The starting design is a 65-residue minibinder that lays its third strand alongside the target, a DUF177 domain-containing protein from Erysipelothrix.

Target sequence: MIFNRMDLDHLKTPNFEVREAIEIDSEIIENHPRCTALRDIFAVGHMYYDSHSSTLIADISIEGIMTVPCAITLNPFDIDFSTRVSEVFSFDSVDAEAEDEGIIEVDGEELDMTPYIVGAILAEVPLKAIDPNLDEYPKGDGWIVMTEEDYIKEKSQQIDPRLAKLKDFKLD

Starting design: RRTEVYEEDGLPVIEITFGAFDEGPFQQALPTIERMAKQYPDYLAIAAVKLDGNILTFTIRLRRQ

Here is the predicted structure of the unmutated complex.
């Protein structure tokens, strides 16, 4: 998602919308400790450009899929995410007052939104996530792991966990 | 990490809570799960897990086999 100053200066209206699939190179996330993949990223931007001040107000909603480790099994699984970028950019010099207000100075004639989008996405990577679709929850001799939701469900239905395991053949 | 012990229906319950930055929550809880199963051989030790935000909790309960 890239904006050129000259194109923005020739807009007939100050408000416009951008809809774009975002491609993020795997190299950008290769050093992240918990996120191993990003895919199906889509951005919808609601933009306002004031040609008098050369200022772009960006409000971008971002959705996609990220791959993270299960906190229980460590196996990777996919989660949906959504986040937002809300920033103000100037193609002119930014003084100390504008910088304190959070206005970002664009270097040159072209604004690339990718660093701001990536930053917002990586901020959404959870510290812990549990794969909700598990046939692989741990079990052993005399013990099993299950979700609290499944435990409550089985207790309310008075289902013996040993009877629930008979379909899978005992693995003791 | 925080551990609480209380009673339900006359049986012990062990609740182990892992904070946002505690790593390997299952690996850390496993010795306690196995110990409960060993101490109560007529019972199945059920470790129910929940995640609330970044806080992960195992609640270990006993069910008669």
């Amino acid at each position: 998602m890239i904006f050129n100053r000259m194109d923005l200066d020739h807009l007939k209206t100050p408000n416009f919308e951008v809809r774009e699939a975002i491609e993020i190179d795997s190299e950008i996330i290769e050093n992240h400790p918990r996120c191993t993949a990003l895919r199906d990223i889509f951005a919808v931007g609601h933009m306002y450009y004031d040609s008098h001040s050369s200022t772009l107000i960006a409000d971008i909603s971002i959705e996609g899929i990220m791959t993270v480790p299960c906190a229980i099994t460590l196996n990777p699984f996919d989660i949906d995410f959504s986040t937002r970028v809300s920033e103000v950019f100037s193609f002119d010099s930014v003084d100390a007052e504008a910088e304190d207000e959070g206005i970002i100075e664009v270097d040159g004639e072209e604004l690339d939104m990718t660093p701001y989008i990536v930053g917002a996405i990586l901020a959404e990577v959870p510290l812990k996530a549990i794969d909700p679709n598990l046939d692989e929850y741990p079990k052993g001799d005399g013990w099993i792991v299950m979700t609290e939701e499944d435990y409550i469900k089985e207790k309310s239905q008075q289902i013996d966990p040993r009877l629930a395991k008979l379909k899978d053949f005992k693995l003791d | 990490r925080r551990t609480e012990v209380y009673e339900e229906d006359g049986l012990p319950v062990i609740e182990i809570t892992f904070g946002a930055f505690d790593e390997g929550p299952f690996q850390q809880a496993l010795p306690t799960i196995e110990r409960m199963a060993k101490q109560y051989p007529d019972y199945l030790a059920i470790a129910a897990v929940k995640l609330d935000g970044n806080i992960l909790t195992f609640t270990i309960r006993l069910r008669r086999q």

Binder A45, A47 and V49 form backbone hydrogen bonds along target G142 to E148. The binder's first helix covers target W143, and the loop before it hydrogen-bonds to target K128. All structures and binding changes here are computed predictions, not experimental observations.

Problem: What do the binder mutations E15R, A20D, F21D and G24N do?

Solution: Predicted binding is about unchanged. D20 takes over the contact with target L127 from position 21 but loses its backbone hydrogen bond to target K128. R15 stays clear of the target, and N24 only grazes it.

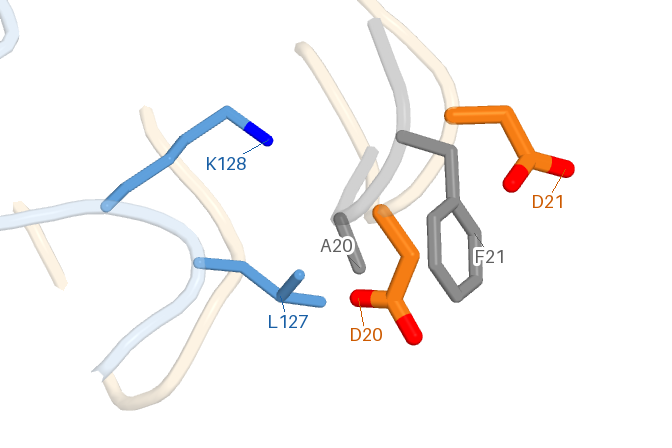
A20D and F21D near target L127 and K128, with old side chains gray, new ones orange and target residues blue. These views use one predicted model apiece and draw its polar contacts as dashes; the discussion ignores those that don't recur across predictions.

Problem: How does a mutant with A20Q, F21Y, L44V and A47K fare?

Solution: It is far inferior by the score, and cannot be placed reliably. Binder A47 sat in the paired strand against target V145, where a long, charged lysine may not fit, though the other mutations could contribute.

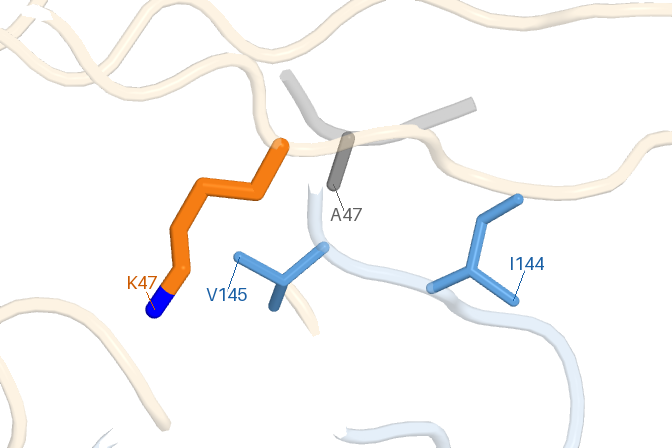
A47K beside target I144 and V145.

Problem: What happens with E15Q and A20D?

Solution: The modelled interface holds level. D20 keeps the backbone bond to target K128 and meets target L127 in place of binder F21, apparently an even trade. Position 15 still makes no steady contact.

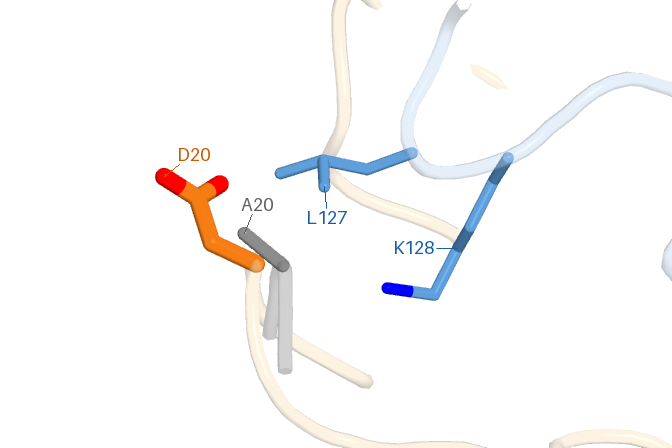
A20D beside target L127 and K128.

Problem: What is the effect of A48E with L51Q?

Solution: The pair is predicted to impair binding. Binder E48 brings a negative charge close to target E148. Q51 gains a hydrogen bond to target K128's backbone but gives up leucine's packing against K128 and A129. Both repulsion and lost nonpolar contact may matter.

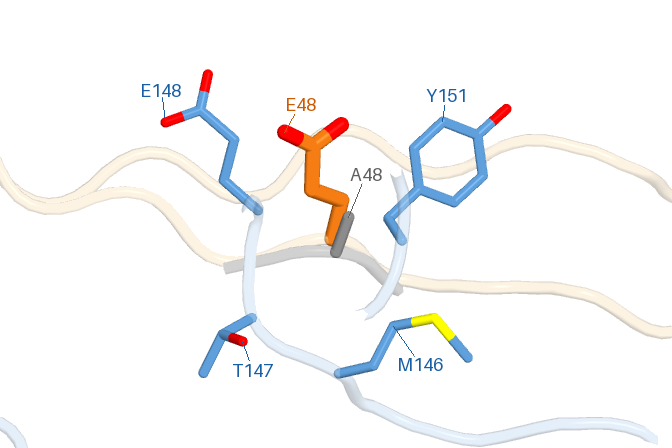
A48E among target M146, T147, E148 and Y151.

Problem: How do E34D, L44Q, L56R and F58K perform together?

Solution: The mutant is expected to bind far more weakly, and its placement is uncertain. Binder E34 and L44 touched target W143, while L56 and F58 touched target I72. Putting positive charges beside that isoleucine is a plausible cost, though untested alone.

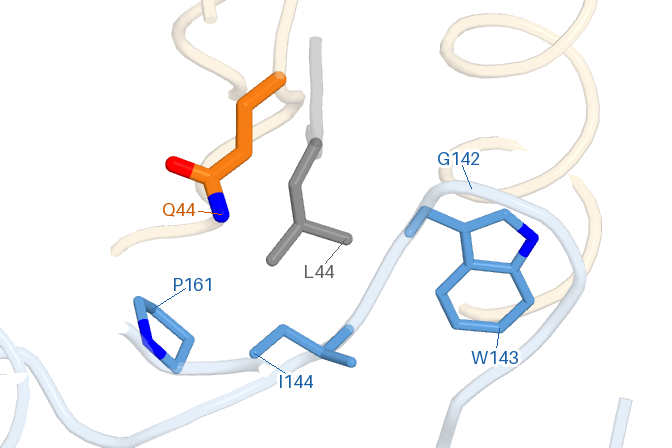
L44Q, laid onto the earlier design's pose, near target G142, W143, I144 and P161.

Problem: What follows from A45P and L51Q?

Solution: The modelled interface deteriorates sharply. Proline has no backbone NH to donate, and position 45 loses its hydrogen bond to target G142. Binder E34 and A37 also lose contact with target W143. Q51 behaves as before, so disturbed strand pairing probably deepens the loss.

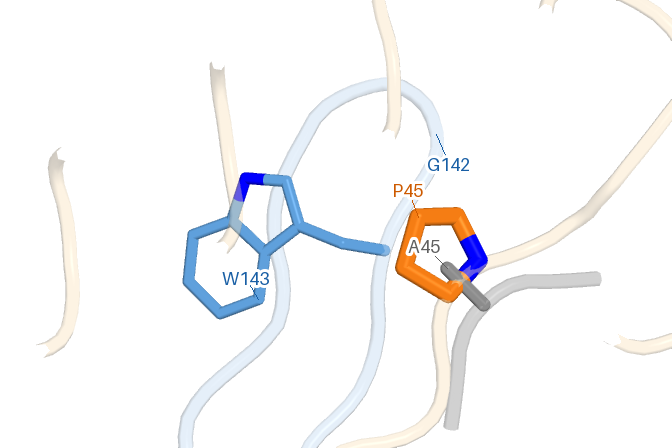
A45P next to target G142 and W143.

Problem: What comes of G24L and L44D?

Solution: They are predicted to improve binding, and this becomes the best design so far. Where glycine made no steady contact, L24 rests against target L74. D44 gives up leucine's packing along target G142 to I144, so the new nonpolar contact is the more evident explanation, although neither mutation is isolated.

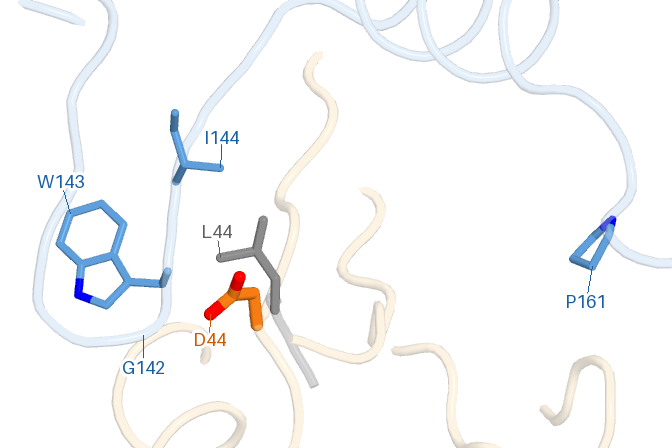
L44D near target G142, W143, I144 and P161.

Problem: How does that design respond to G19V and V49I?

Solution: It is predicted to bind more weakly. Binder residues 19 and 22 both lose backbone bonds to target K128, perhaps because the loop needs glycine's conformational freedom. I49 keeps its strand pairing but exchanges contact with target I130 for Y137 and T147.

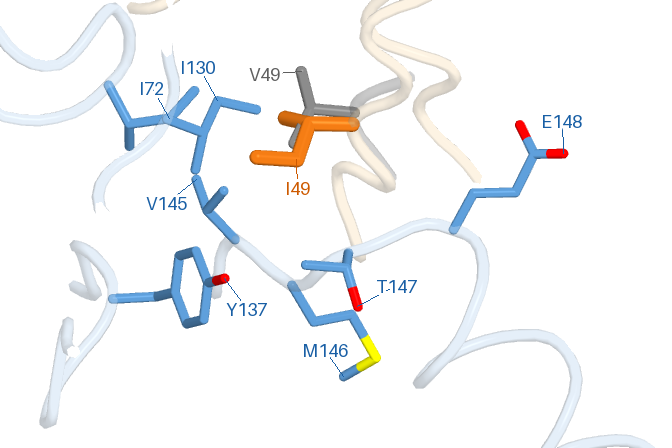
V49I among target I72, I130, Y137 and V145 to E148.

Problem: What do G19W, I33F, I46Q and N54Q bring?

Solution: They are expected to hurt badly, and no dependable binding arrangement emerges. The loop glycine is replaced again, binder residue 33 grows beside target W143, and residue 46 turns polar where it met target M146 and Y151. Any of these could be responsible.

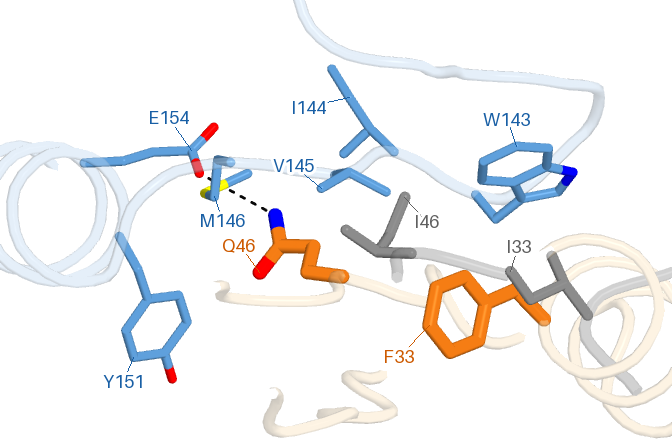
I46Q and I33F near target W143 to M146, Y151 and E154.

Problem: What results from A20D, A37S, D44E and L56Y?

Solution: The modelled interface improves, giving a new best design so far. Binder L56 had been touching only target K128, whereas the larger Y56 spans A71, I72, K128 and I130. S37 hydrogen-bonds to target G142's backbone, while D20 and E44 make only light contact. Binder E23 gains a salt bridge to target R34, and binder L24 moves from target L74 to R34 and P69. The gain may be shared among these changes.

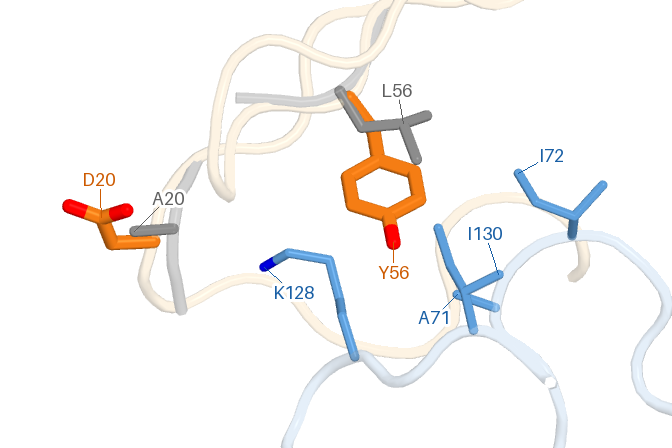
L56Y and A20D, with the old binder laid onto the new pose, near target A71, I72, K128 and I130.

Problem: What happens when this design takes L24N and Y56L?

Solution: The mutant is inferior by the score. L56 again reaches only target K128, N24 loses the packing against target R34 and P69, and binder E23's salt bridge disappears. This fits a useful role for tyrosine, though the change at 24 confounds it.

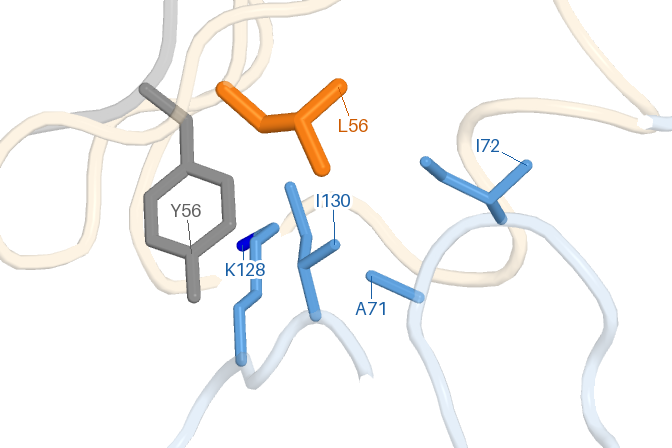
Y56L beside target A71, I72, K128 and I130.

Problem: How do G19E, F26I, A45L and N54D fare?

Solution: Predicted binding is much weaker. Binder F26 nestled among target I72, L74, P138, W143 and V145, but the smaller isoleucine keeps only V145. D54 gains a backbone bond to target K128 while binder residues 19 and 22 lose theirs, and E23's salt bridge goes too. L45 preserves strand pairing, so the vacated pocket and altered loop are likelier causes.

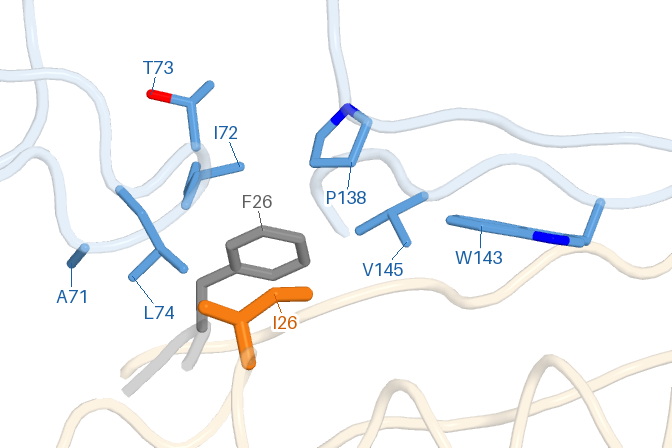
F26I among target A71 to L74, P138, W143 and V145.

Problem: What is the outcome of L24N, E44L, A45P and N54D?

Solution: They are predicted to impair binding severely. P45 again forfeits the bond to target G142, and N24 merely brushes target R34 and P69. Restored packing at binder position 44 and new backbone bonds to target K128 apparently cannot compensate.

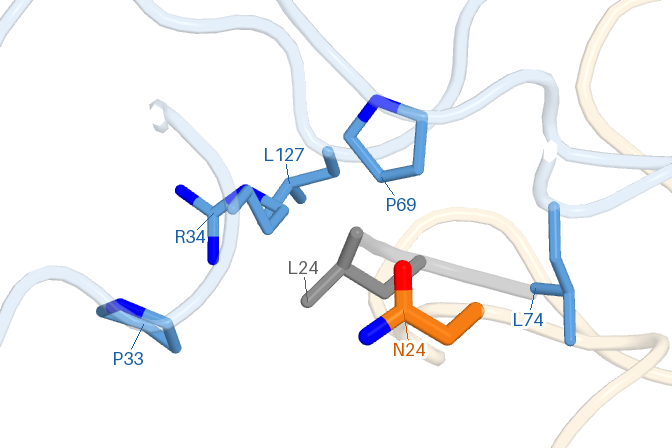
L24N near target P33, R34, P69, L74 and L127.

Problem: What do E23L and E34Y do?

Solution: The modelled interface deteriorates greatly. Binder L23 still touches target L127 but, being uncharged, cannot form the salt bridge to target R34. Neighbouring binder residues 24 to 26 lose contacts too. Despite its ring, binder Y34 makes less contact with target W143 than glutamate did.

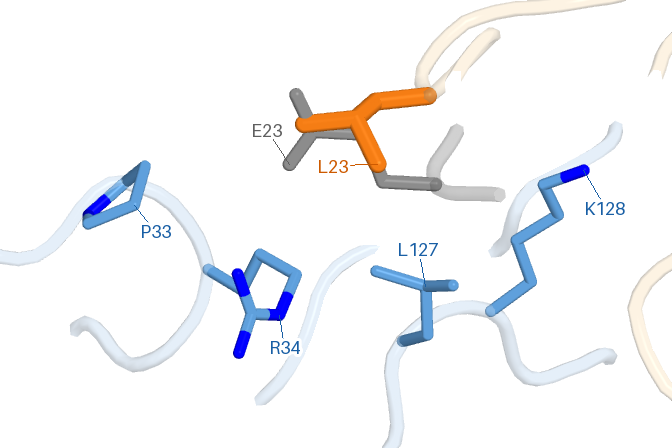
E23L near target P33, R34, L127 and K128.

Problem: How does a mutant with R1P, R2E, F21E and F58Y compare?

Solution: It is superior by the score and becomes the best design so far. The contacts do not explain why. Binder residues 1 and 2 make no steady target contact, E21 only skims target L127, and Y58 lightly touches target A71, I72 and V145.

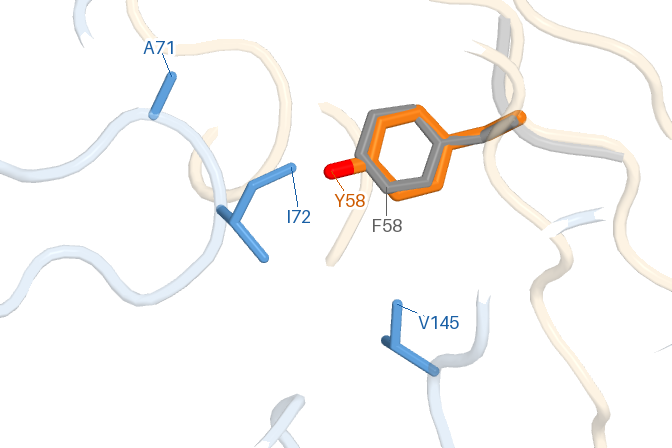
F58Y near target A71, I72 and V145.

Problem: What follows from E23Q, F26M, E44P and K50I?

Solution: The mutant is predicted to bind far more weakly. Neutral Q23 loses the salt bridge to target R34, and M26 loses the ring's contacts with target I72, T73 and W143. P44 scarcely meets the target, and I50 still touches target E148. The losses at 23 and 26 echo earlier mutants and probably matter most.

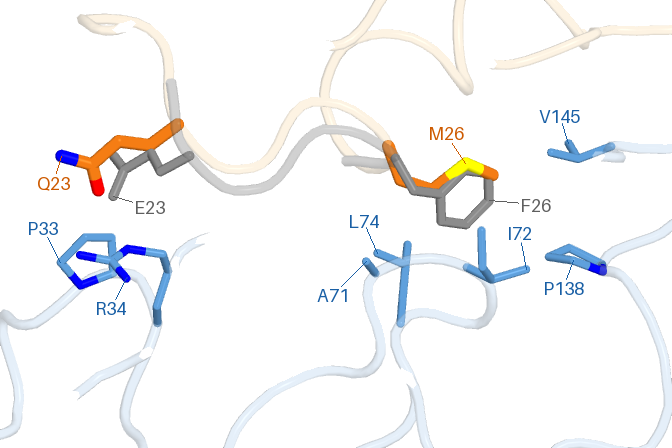
F26M and E23Q near target P33, R34, A71, I72, L74, P138 and V145.

The best design overall carries R1P, R2E, A20D, F21E, G24L, A37S, L44E, L56Y and F58Y. It is far superior to the start by the score, and its interface is modelled with confidence.

Final design: PETEVYEEDGLPVIEITFGDEDELPFQQALPTIERMSKQYPDYEAIAAVKLDGNIYTYTIRLRRQ

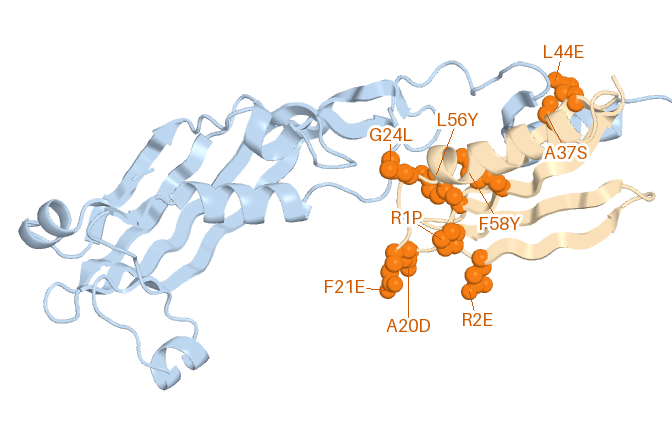
The final complex, with the target pale blue, the binder pale orange and side chains that differ from the start as orange spheres.

The predictions favor a binder whose residues 45, 47 and 49 pair with the backbone of target G142 to E148, with small alanines at 47 and 48 and nonpolar I46 against target M146 and Y151. They favor aromatic rings at binder 26, in the pocket around target I72 and W143, and at 56, reaching from target A71 to I130. In the binder's loop they favor glycine at 19, leucine at 24 and glutamate at 23 to meet target R34. Binder positions 20, 21 and 44 tolerate acidic side chains.

Since mutations always come in groups, these preferences are inferences. With that caution, the predictions argue against proline at binder 45, lysine at 47, an acid at 48 beside target E148, glutamine at 51, positive charges at 56 and 58, and losing either the ring at 26 or the charge at 23.